The target was a DUF218 domain-containing protein from the Parcubacteria group. Its binding site ran along a short strand and the loops on either side, with nearby helices and loops completing the surface. The site offered hydrophobic side chains, acidic groups and exposed backbone to a minibinder of 74 residues and three helices.

The target sequence was: MPTDVIVGLSFGVEFKDNKYVPGITNECIAQIIKEQSTPSSIPVIAQWPVAEALFQKGILVFENIEGFTSTGQVIEEVARKMQQQEWDNAIVVTHPHLIRRALSCFKKLGINATPAPNLDSIPYNRNSKHWWNRRRFYWFFWNMIDWAYSKAVGWV

The binder began as: MTKLERLDKKVFKALGKYVAFIPYLPFDGDGYYSDEAKKASLKKHGLNYDDYLKAKKKYQKASKEYLKLYKKLQ

Predicted starting complex, target first:
């Protein structure tokens, strides 16, 4: 099935010089979208941090999602916009942490969504406003390492 | 230059004007804020809410025109 639309979902955002900016995570998401869209001029829907990064890269965004609370709500809005265009097939570009939840939400809404390649190259942003977006995998590892260390030293 | 290419440039120009407001909207993760919150946040940064709405509307209109032609040519 041919792809109707590329969907960019943001992961974090930076607050800098009294305004919000995309940050390195959303810049990388935008770069992957650029690589996916350029050969075929596939339309792009993106959340605003990704849309801003895409604009700076010269990539046309046809719908800018001003989503702010939950992945499910953002994806419902994307689905509504896709319905308006009679689009059924999407490539989704977002951080690996979010991609599984995003695909599940699309599936529940009857949309055929597939992940873009190379999502594992997308870094966490250390300057993200939300600390859990910065180092979530790091916190998992620290908890596991701290537990293992305590056990190794005989509960010091 | 084709009609689709002209509309492409029209949408891109309109997007640029609209996107200039986006960094100054209220934002907390991936949440949606009310129009009143957007107005207050823009005012805090010396920006006019009606100018934002006009830019957003122009972008949405241009995007709709482009997509209509794009789909016809598919």
């Amino acid at each position: 099935m041919p792809t109707d639309v590329i969907v960019g979902l943001s992961f974090g955002v930076e607050f800098k010089d009294n305004k919000y900016v995309p940050g390195i995570t959303n810049e990388c998401i935008a770069q992957i979208i650029k690589e996916q869209s350029t050969p075929s001029s596939i339309p792009v829907i993106a959340q605003w941090p990704v849309a801003e990064a895409l604009f700076q890269k010269g990539i046309l965004v046809f719908e800018n999602i001003e989503g702010f609370t939950s992945t499910g709500q953002v994806i419902e809005e994307v689905a509504r916009k896709m319905q308006q265009q009679e689009w059924d097939n999407a490539i989704v570009v977002t951080h690996p942490h979010l991609i599984r939840r995003a695909l599940s939400c699309f599936k529940k809404l009857g949309i055929n969504a597939t992940p873009a390649p190379n999502l594992d190259s997308i870094p966490y942003n250390r300057n993200s406003k939300h600390w859990w977006n910065r180092r979530r995998f790091y916190w998992f590892f620290w908890n596991m390492i701290d537990w293992a260390y305590s056990k190794a030293v005989g509960w010091v | 230059m084709t009609k689709l290419e002209r509309l492409d440039k029209k949408v891109f120009k309109a997007l640029g004007k609209y996107v200039a407001f986006i960094p100054y909207l209220p934002f907390d993760g991936d949440g949606y804020y009310s129009d009143e919150a957007k107005k207050a946040s823009l005012k805090k940064h010396g920006l006019n809410y009606d100018d934002y709405l006009k830019a957003k509307k122009k972008y949405q209109k241009a995007s709709k025109e482009y997509l209509k032609l794009y789909k016809k040519l598919q």

All structures and effects on binding described here were computed, and are plausible estimates rather than measurements. Each step mutated the working design, the best found up to that point, and mutations were carried forward only where stated.

The first step changed L to K at position 67, in the binder's third helix, where the leucine lay against target F62 and W87. The predicted effect was much weaker binding. The variant could not be placed on the target with confidence. Presumably a charged amine was a poor substitute for a hydrocarbon beside two aromatic rings, since it would have to shed water with no opposite charge to compensate.

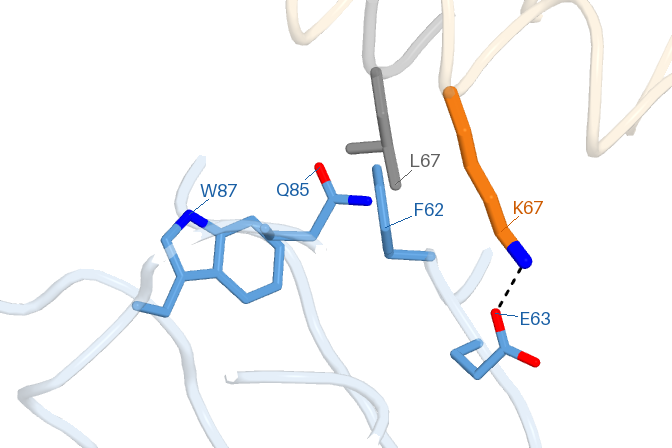
L to K at position 67, with the old side chain gray, the new one orange, and target F62, E63, Q85 and W87 blue. Here and below, any dashes link polar atoms that lie close in one sampled model; the text goes by what most predictions agree on, which may be fewer bonds.

The next step paired D to I at position 30 with Y to F at position 66. The loop aspartate grazed target F68 and T69, and the tyrosine, in the third helix, rested on target F62. The predicted verdict was greatly reduced binding. No reliable arrangement of the complex emerged, so contacts could not show which lost polar group mattered.

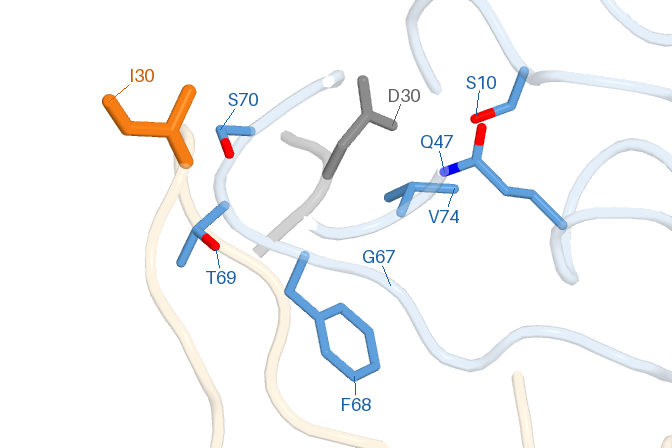
D to I at position 30, overlaid on the earlier pose, near target F68, T69 and S70.

In the first helix, D to Y at position 8 replaced a side chain that scarcely reached target L60. There was reason to expect stronger binding, and the mutation entered the working design. The tyrosine packed against L60 and hydrogen-bonded to its backbone. Its length and its combination of ring and hydroxyl probably let it use both the nonpolar and the polar parts of one target residue.

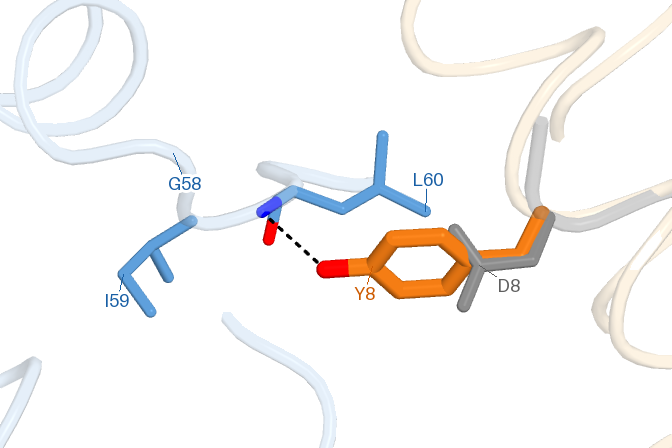
D to Y at position 8, beside target G58, I59 and L60.

D to E at position 30 then came with L to F at position 67. The aspartate brushed target F68, while the leucine met target P43, F62 and W87. Modeling suggested that the binder lost much of its affinity. The glutamate found no lasting partner, and the phenylalanine exchanged W87 for target L60. Binder Y59 and Y66 stopped packing against F62, and binder Y70 moved from P43 to target S41. The larger ring may have displaced its neighbors, although the glutamate could also have contributed.

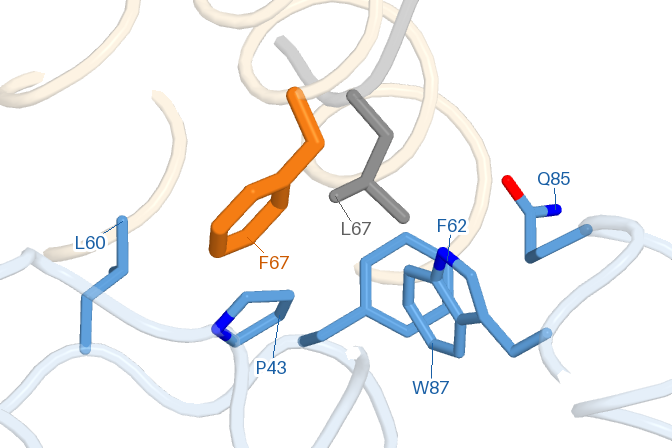
L to F at position 67, among target P43, L60, F62, Q85 and W87.

Another step combined Y to E at position 24, in the first helix, with K to F at position 56, in the third. The tyrosine had leaned on target K19, and the lysine had formed a salt bridge with target E66. Next to the working design, the variant was predicted to bind far worse. Its position on the target was uncertain. Removing a countercharge from E66 was a plausible cause, but could not be separated from the loss of the tyrosine.

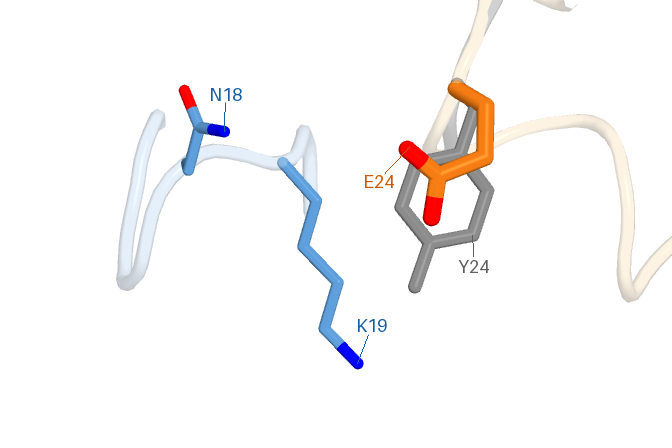
Y to E at position 24, overlaid on the earlier pose, near target N18 and K19.

Y to A at position 32 removed a ring in the binder's loop that lay against target T69. The mutation was expected to leave binding about as it was. The alanine made a backbone-to-backbone hydrogen bond with target G67, which may have offset the lost packing. The working design kept its tyrosine.

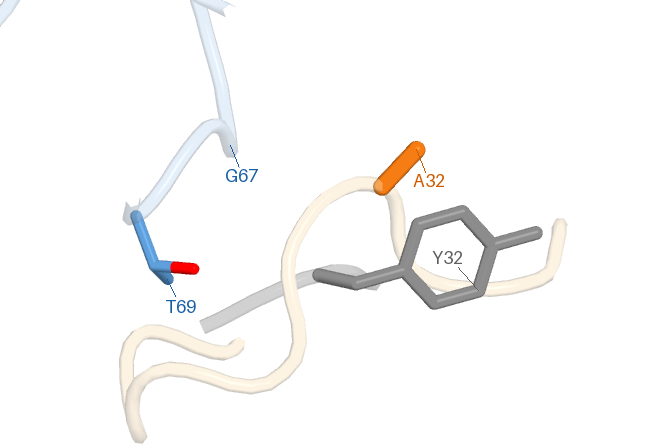
Y to A at position 32, with target G67 and T69.

Two mutations in the third helix followed, Y to I at position 66 and Y to F at position 70. These tyrosines had covered target F62 and P43, respectively. The computed effect was far weaker binding. No dependable bound structure was obtained, leaving open whether the cost lay in the altered shape at 66 or the missing hydroxyls.

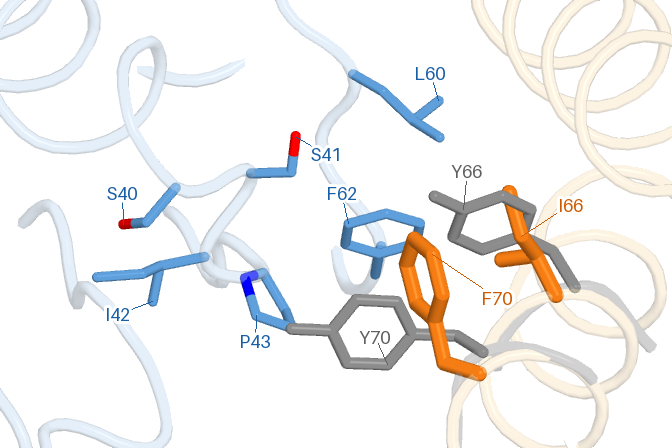
Y to I at position 66 and Y to F at position 70, overlaid on the earlier pose, near target S41, P43, L60 and F62.

F to W at position 27 enlarged a loop residue nestled against target V13, Y20 and W48. The computed verdict was essentially unchanged binding, and the mutation was not retained. The tryptophan kept Y20 and reached target F68, but gave up V13 and W48. The extra ring area apparently traded one patch of hydrophobic surface for another.

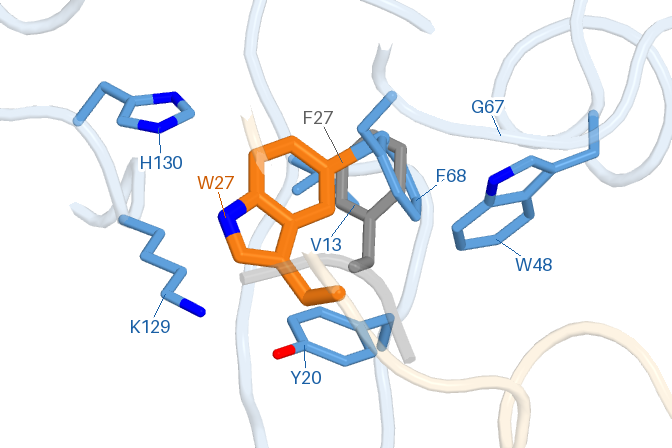
F to W at position 27, among target V13, Y20, W48 and F68.

The next step removed two hydroxyls, through Y to F at position 8 and Y to F at position 66. Binder Y8 had engaged both the side chain and the backbone of target L60, and binder Y66 had touched target F62. The predicted complex gave reason to expect weaker binding. Both new rings packed against L60, and the one at 66 kept F62, but the hydrogen bond from position 8 was gone, as was the packing of binder Y59 on F62. New contacts from binder L67 to target Q85 and binder Y70 to target S41 seemingly did not compensate. The result fitted a useful role for the Y8 hydroxyl without isolating it.

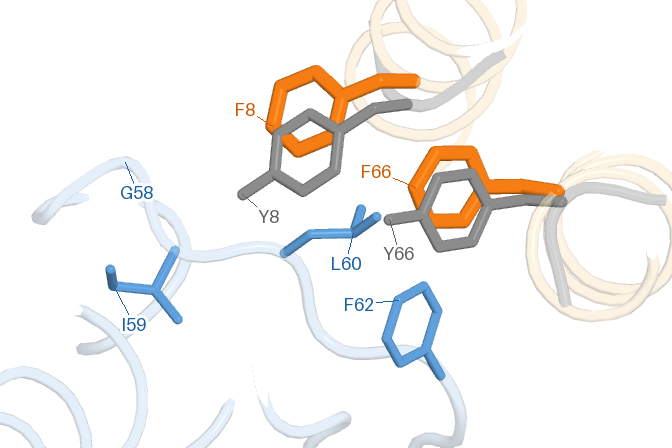
Y to F at positions 8 and 66, with target G58, I59, L60 and F62.

I to L at position 22 was tried with Y to V at position 52. The isoleucine, in the first helix, touched target W48 and E66, and the tyrosine, in the third, hydrogen-bonded to E66. Modeling suggested that the binder lost affinity. The leucine held only W48, and the valine made no persistent contact. Binder Y18 also lost its hydrogen bond to target N64, and binder Y32 its contact with target T69. Both mutations withdrew a partner from E66, probably leaving that carboxylate less well accommodated.

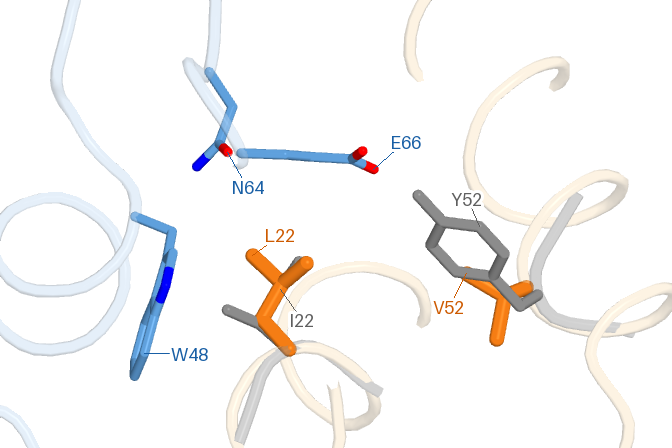
I to L at position 22 and Y to V at position 52, with target W48, N64 and E66.

V to I at position 11 added one carbon to a first-helix residue resting on target L60. Next to the working design, this variant was predicted to bind worse. The isoleucine reached target F62 as well as L60, and binder F27 picked up target H130, but binder F12 lost its hold on L60. The added bulk may have disturbed an already close fit.

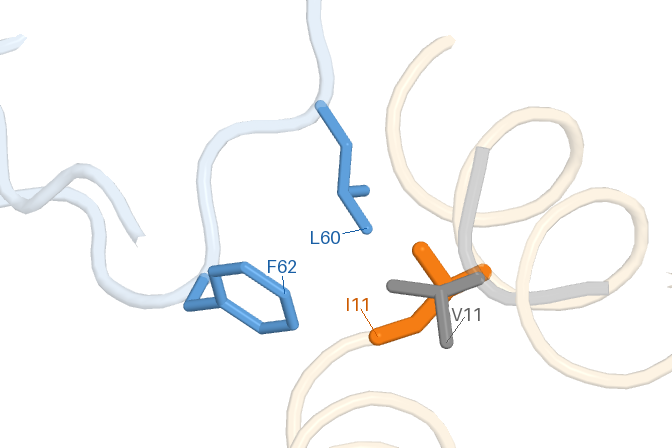
V to I at position 11, beside target L60 and F62.

G to A at position 16, in the first helix, accompanied D to N at position 30. The original residues only skimmed target F55 and F68, respectively. The pair was expected to leave binding much as it was, and was set aside. The alanine packed against F55, while the asparagine grazed target T69. Binder V11 and S63 gained packing on target F62, but binder L15 left target V61 and binder Y32 left T69, so gains and losses may have canceled.

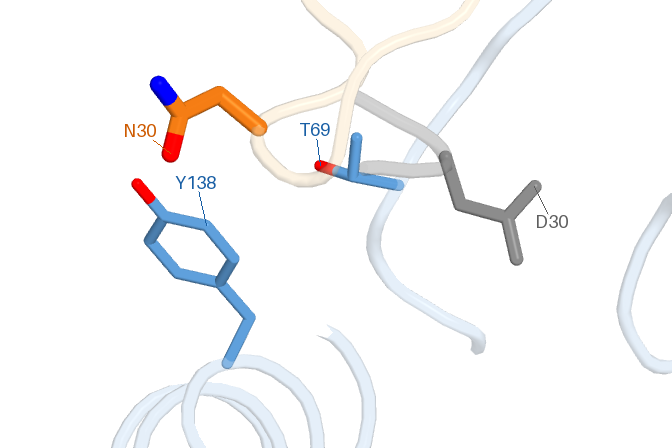
D to N at position 30, with the earlier binder overlaid on the new pose, near target T69 and Y138.

G to N at position 16 was then combined with K to M at position 56, altering the glycine near target F55 and the lysine paired with target E66. The expected effect was much weaker binding. The complex could not be modeled with confidence. Methionine resembles lysine in length but lacks its charge, so suspicion again fell on the salt bridge, though crowding by the asparagine remained possible.

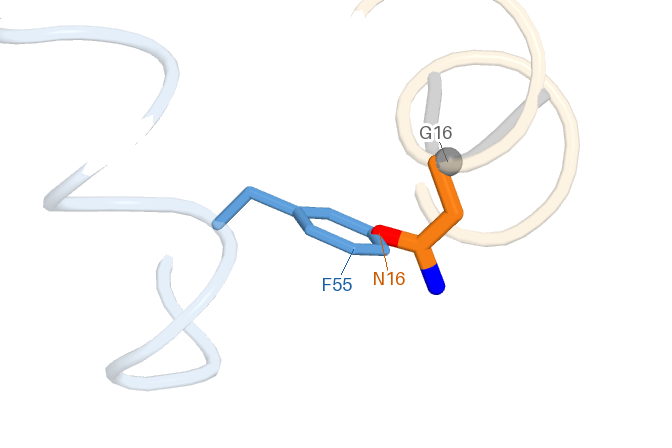
G to N at position 16, overlaid on the earlier pose, beside target F55.

The following step made L to W at position 67 and Y to S at position 70. The leucine had contacted target P43, F62 and W87, and the tyrosine had shared P43. The predicted verdict was reduced binding. The serine had no stable contact. Like phenylalanine before it, the tryptophan took up target L60 in place of W87, while binder Y59 and Y66 lost their packing on F62. The repetition suggested that large rings fitted poorly at 67, although neither was tested alone.

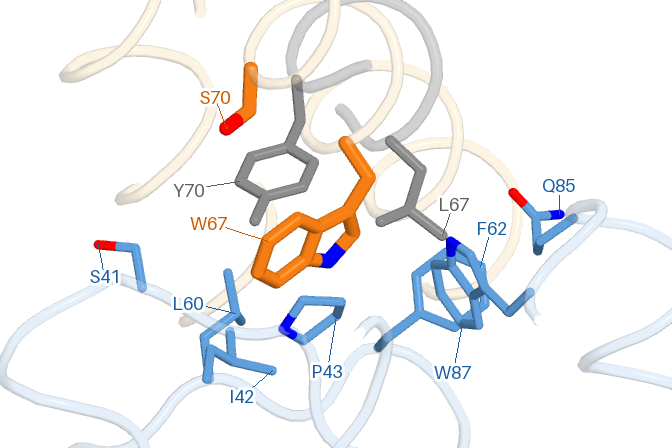
L to W at position 67 and Y to S at position 70, among target P43, L60, F62 and W87.

I to M at position 22 came with F to I at position 27. The old isoleucine lay against target W48 and E66, and the phenylalanine against target V13, Y20 and W48. There was reason to expect much stronger binding, and both mutations joined the working design. The methionine preserved both contacts, which leucine had not done in the earlier pair. The new isoleucine kept V13 and Y20, released W48 and reached target F68 and K129, while binder Y32 left target T69. A flexible chain beside a smaller branched one may have followed this surface more closely, but the credit belonged to the pair.

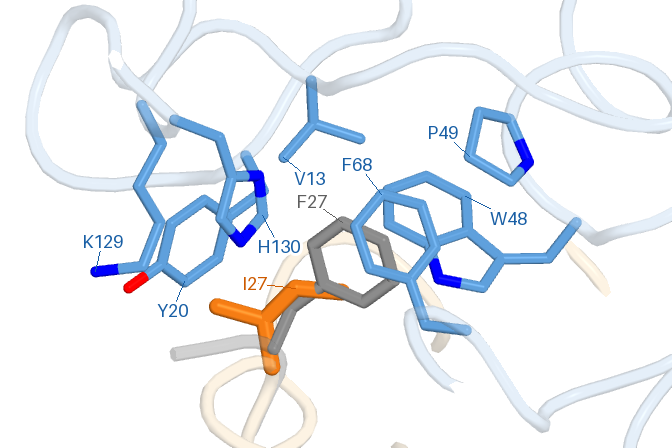
F to I at position 27, among target V13, Y20, W48, F68 and K129.

D to I at position 30 returned, now with S to L at position 63 in the third helix. The aspartate by then hydrogen-bonded through its backbone to target T69, and the serine bonded to the backbone of target F62. Modeling suggested a loss of affinity. The isoleucine found no steady partner, and the leucine packed against F62 without replacing the bond. Binder Y8 and Y59 also lost bonds to the backbone of target L60 and F62, respectively, and binder L67 left target W87. Added hydrophobic contact seemed a poor exchange for this polar network.

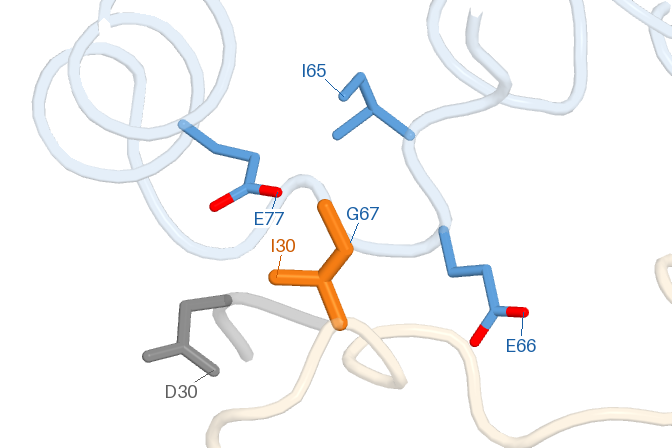
D to I at position 30, with the earlier binder overlaid on the new pose, near target I65, E66, G67 and E77.

P to G at position 23 was paired with L to I at position 67. The proline, late in the first helix, touched target K19 and shared a backbone hydrogen bond with target Y20, while the leucine met target F62, Q85 and W87. Next to the working design, the variant was predicted to bind better, and both mutations were kept. The glycine gave up K19 but maintained the bond, and the isoleucine added target P43 to the leucine's contacts. Different branching at the same size may have improved the fit, or glycine may have relaxed the backbone; the step did not distinguish them.

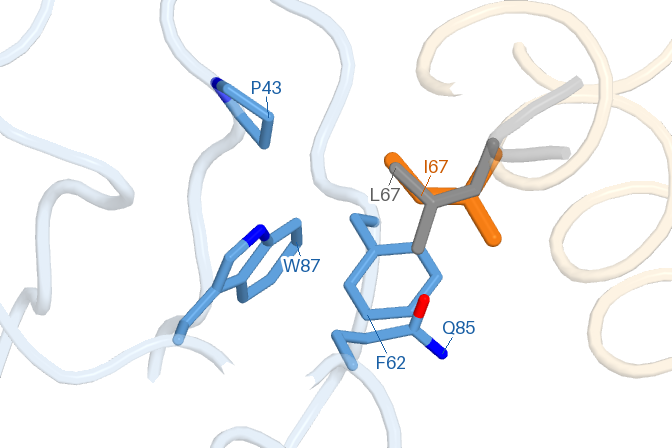
L to I at position 67, among target P43, F62, Q85 and W87.

The best design overall thus carried D to Y at position 8, I to M at position 22, P to G at position 23, F to I at position 27 and L to I at position 67. Its interface was modeled with confidence, and its predicted binding was far better than that of the starting design.

Its sequence was: MTKLERLYKKVFKALGKYVAFMGYLPIDGDGYYSDEAKKASLKKHGLNYDDYLKAKKKYQKASKEYIKLYKKLQ

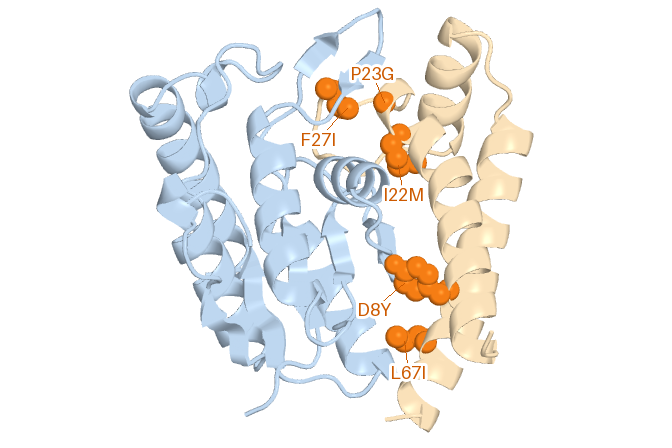
The whole final complex, with the target pale blue, the binder pale orange and the mutated side chains as orange spheres.

Taken together, the predictions favored a binder that covered the hydrophobic side chains from target F55 to F62 while hydrogen-bonding to the backbone from target G58 to N64. Binder V11, F12, L15 and Y66 supplied packing, Y59 and the small S63 supplied bonds, and Y8 did both. Target E66 appeared to want hydrogen-bond donors and positive charge, provided by binder Y18, Y52, K38 and K56. Elsewhere the preference was for moderately sized nonpolar side chains: binder M22 with I27 around target W48, Y20 and F68, and binder I67, introduced with G23, against target P43, F62 and W87.

The predictions argued most directly against lysine at binder position 67 and the larger isoleucine at 11. From paired mutations, they also discouraged large rings at 67, leucine at 63, isoleucine or glutamate at 30, and replacement of binder Y52, K56, Y66 or Y70. On the whole they favored side chains that fitted the hydrophobic patches while leaving the neighboring hydrogen bonds and salt bridges in place.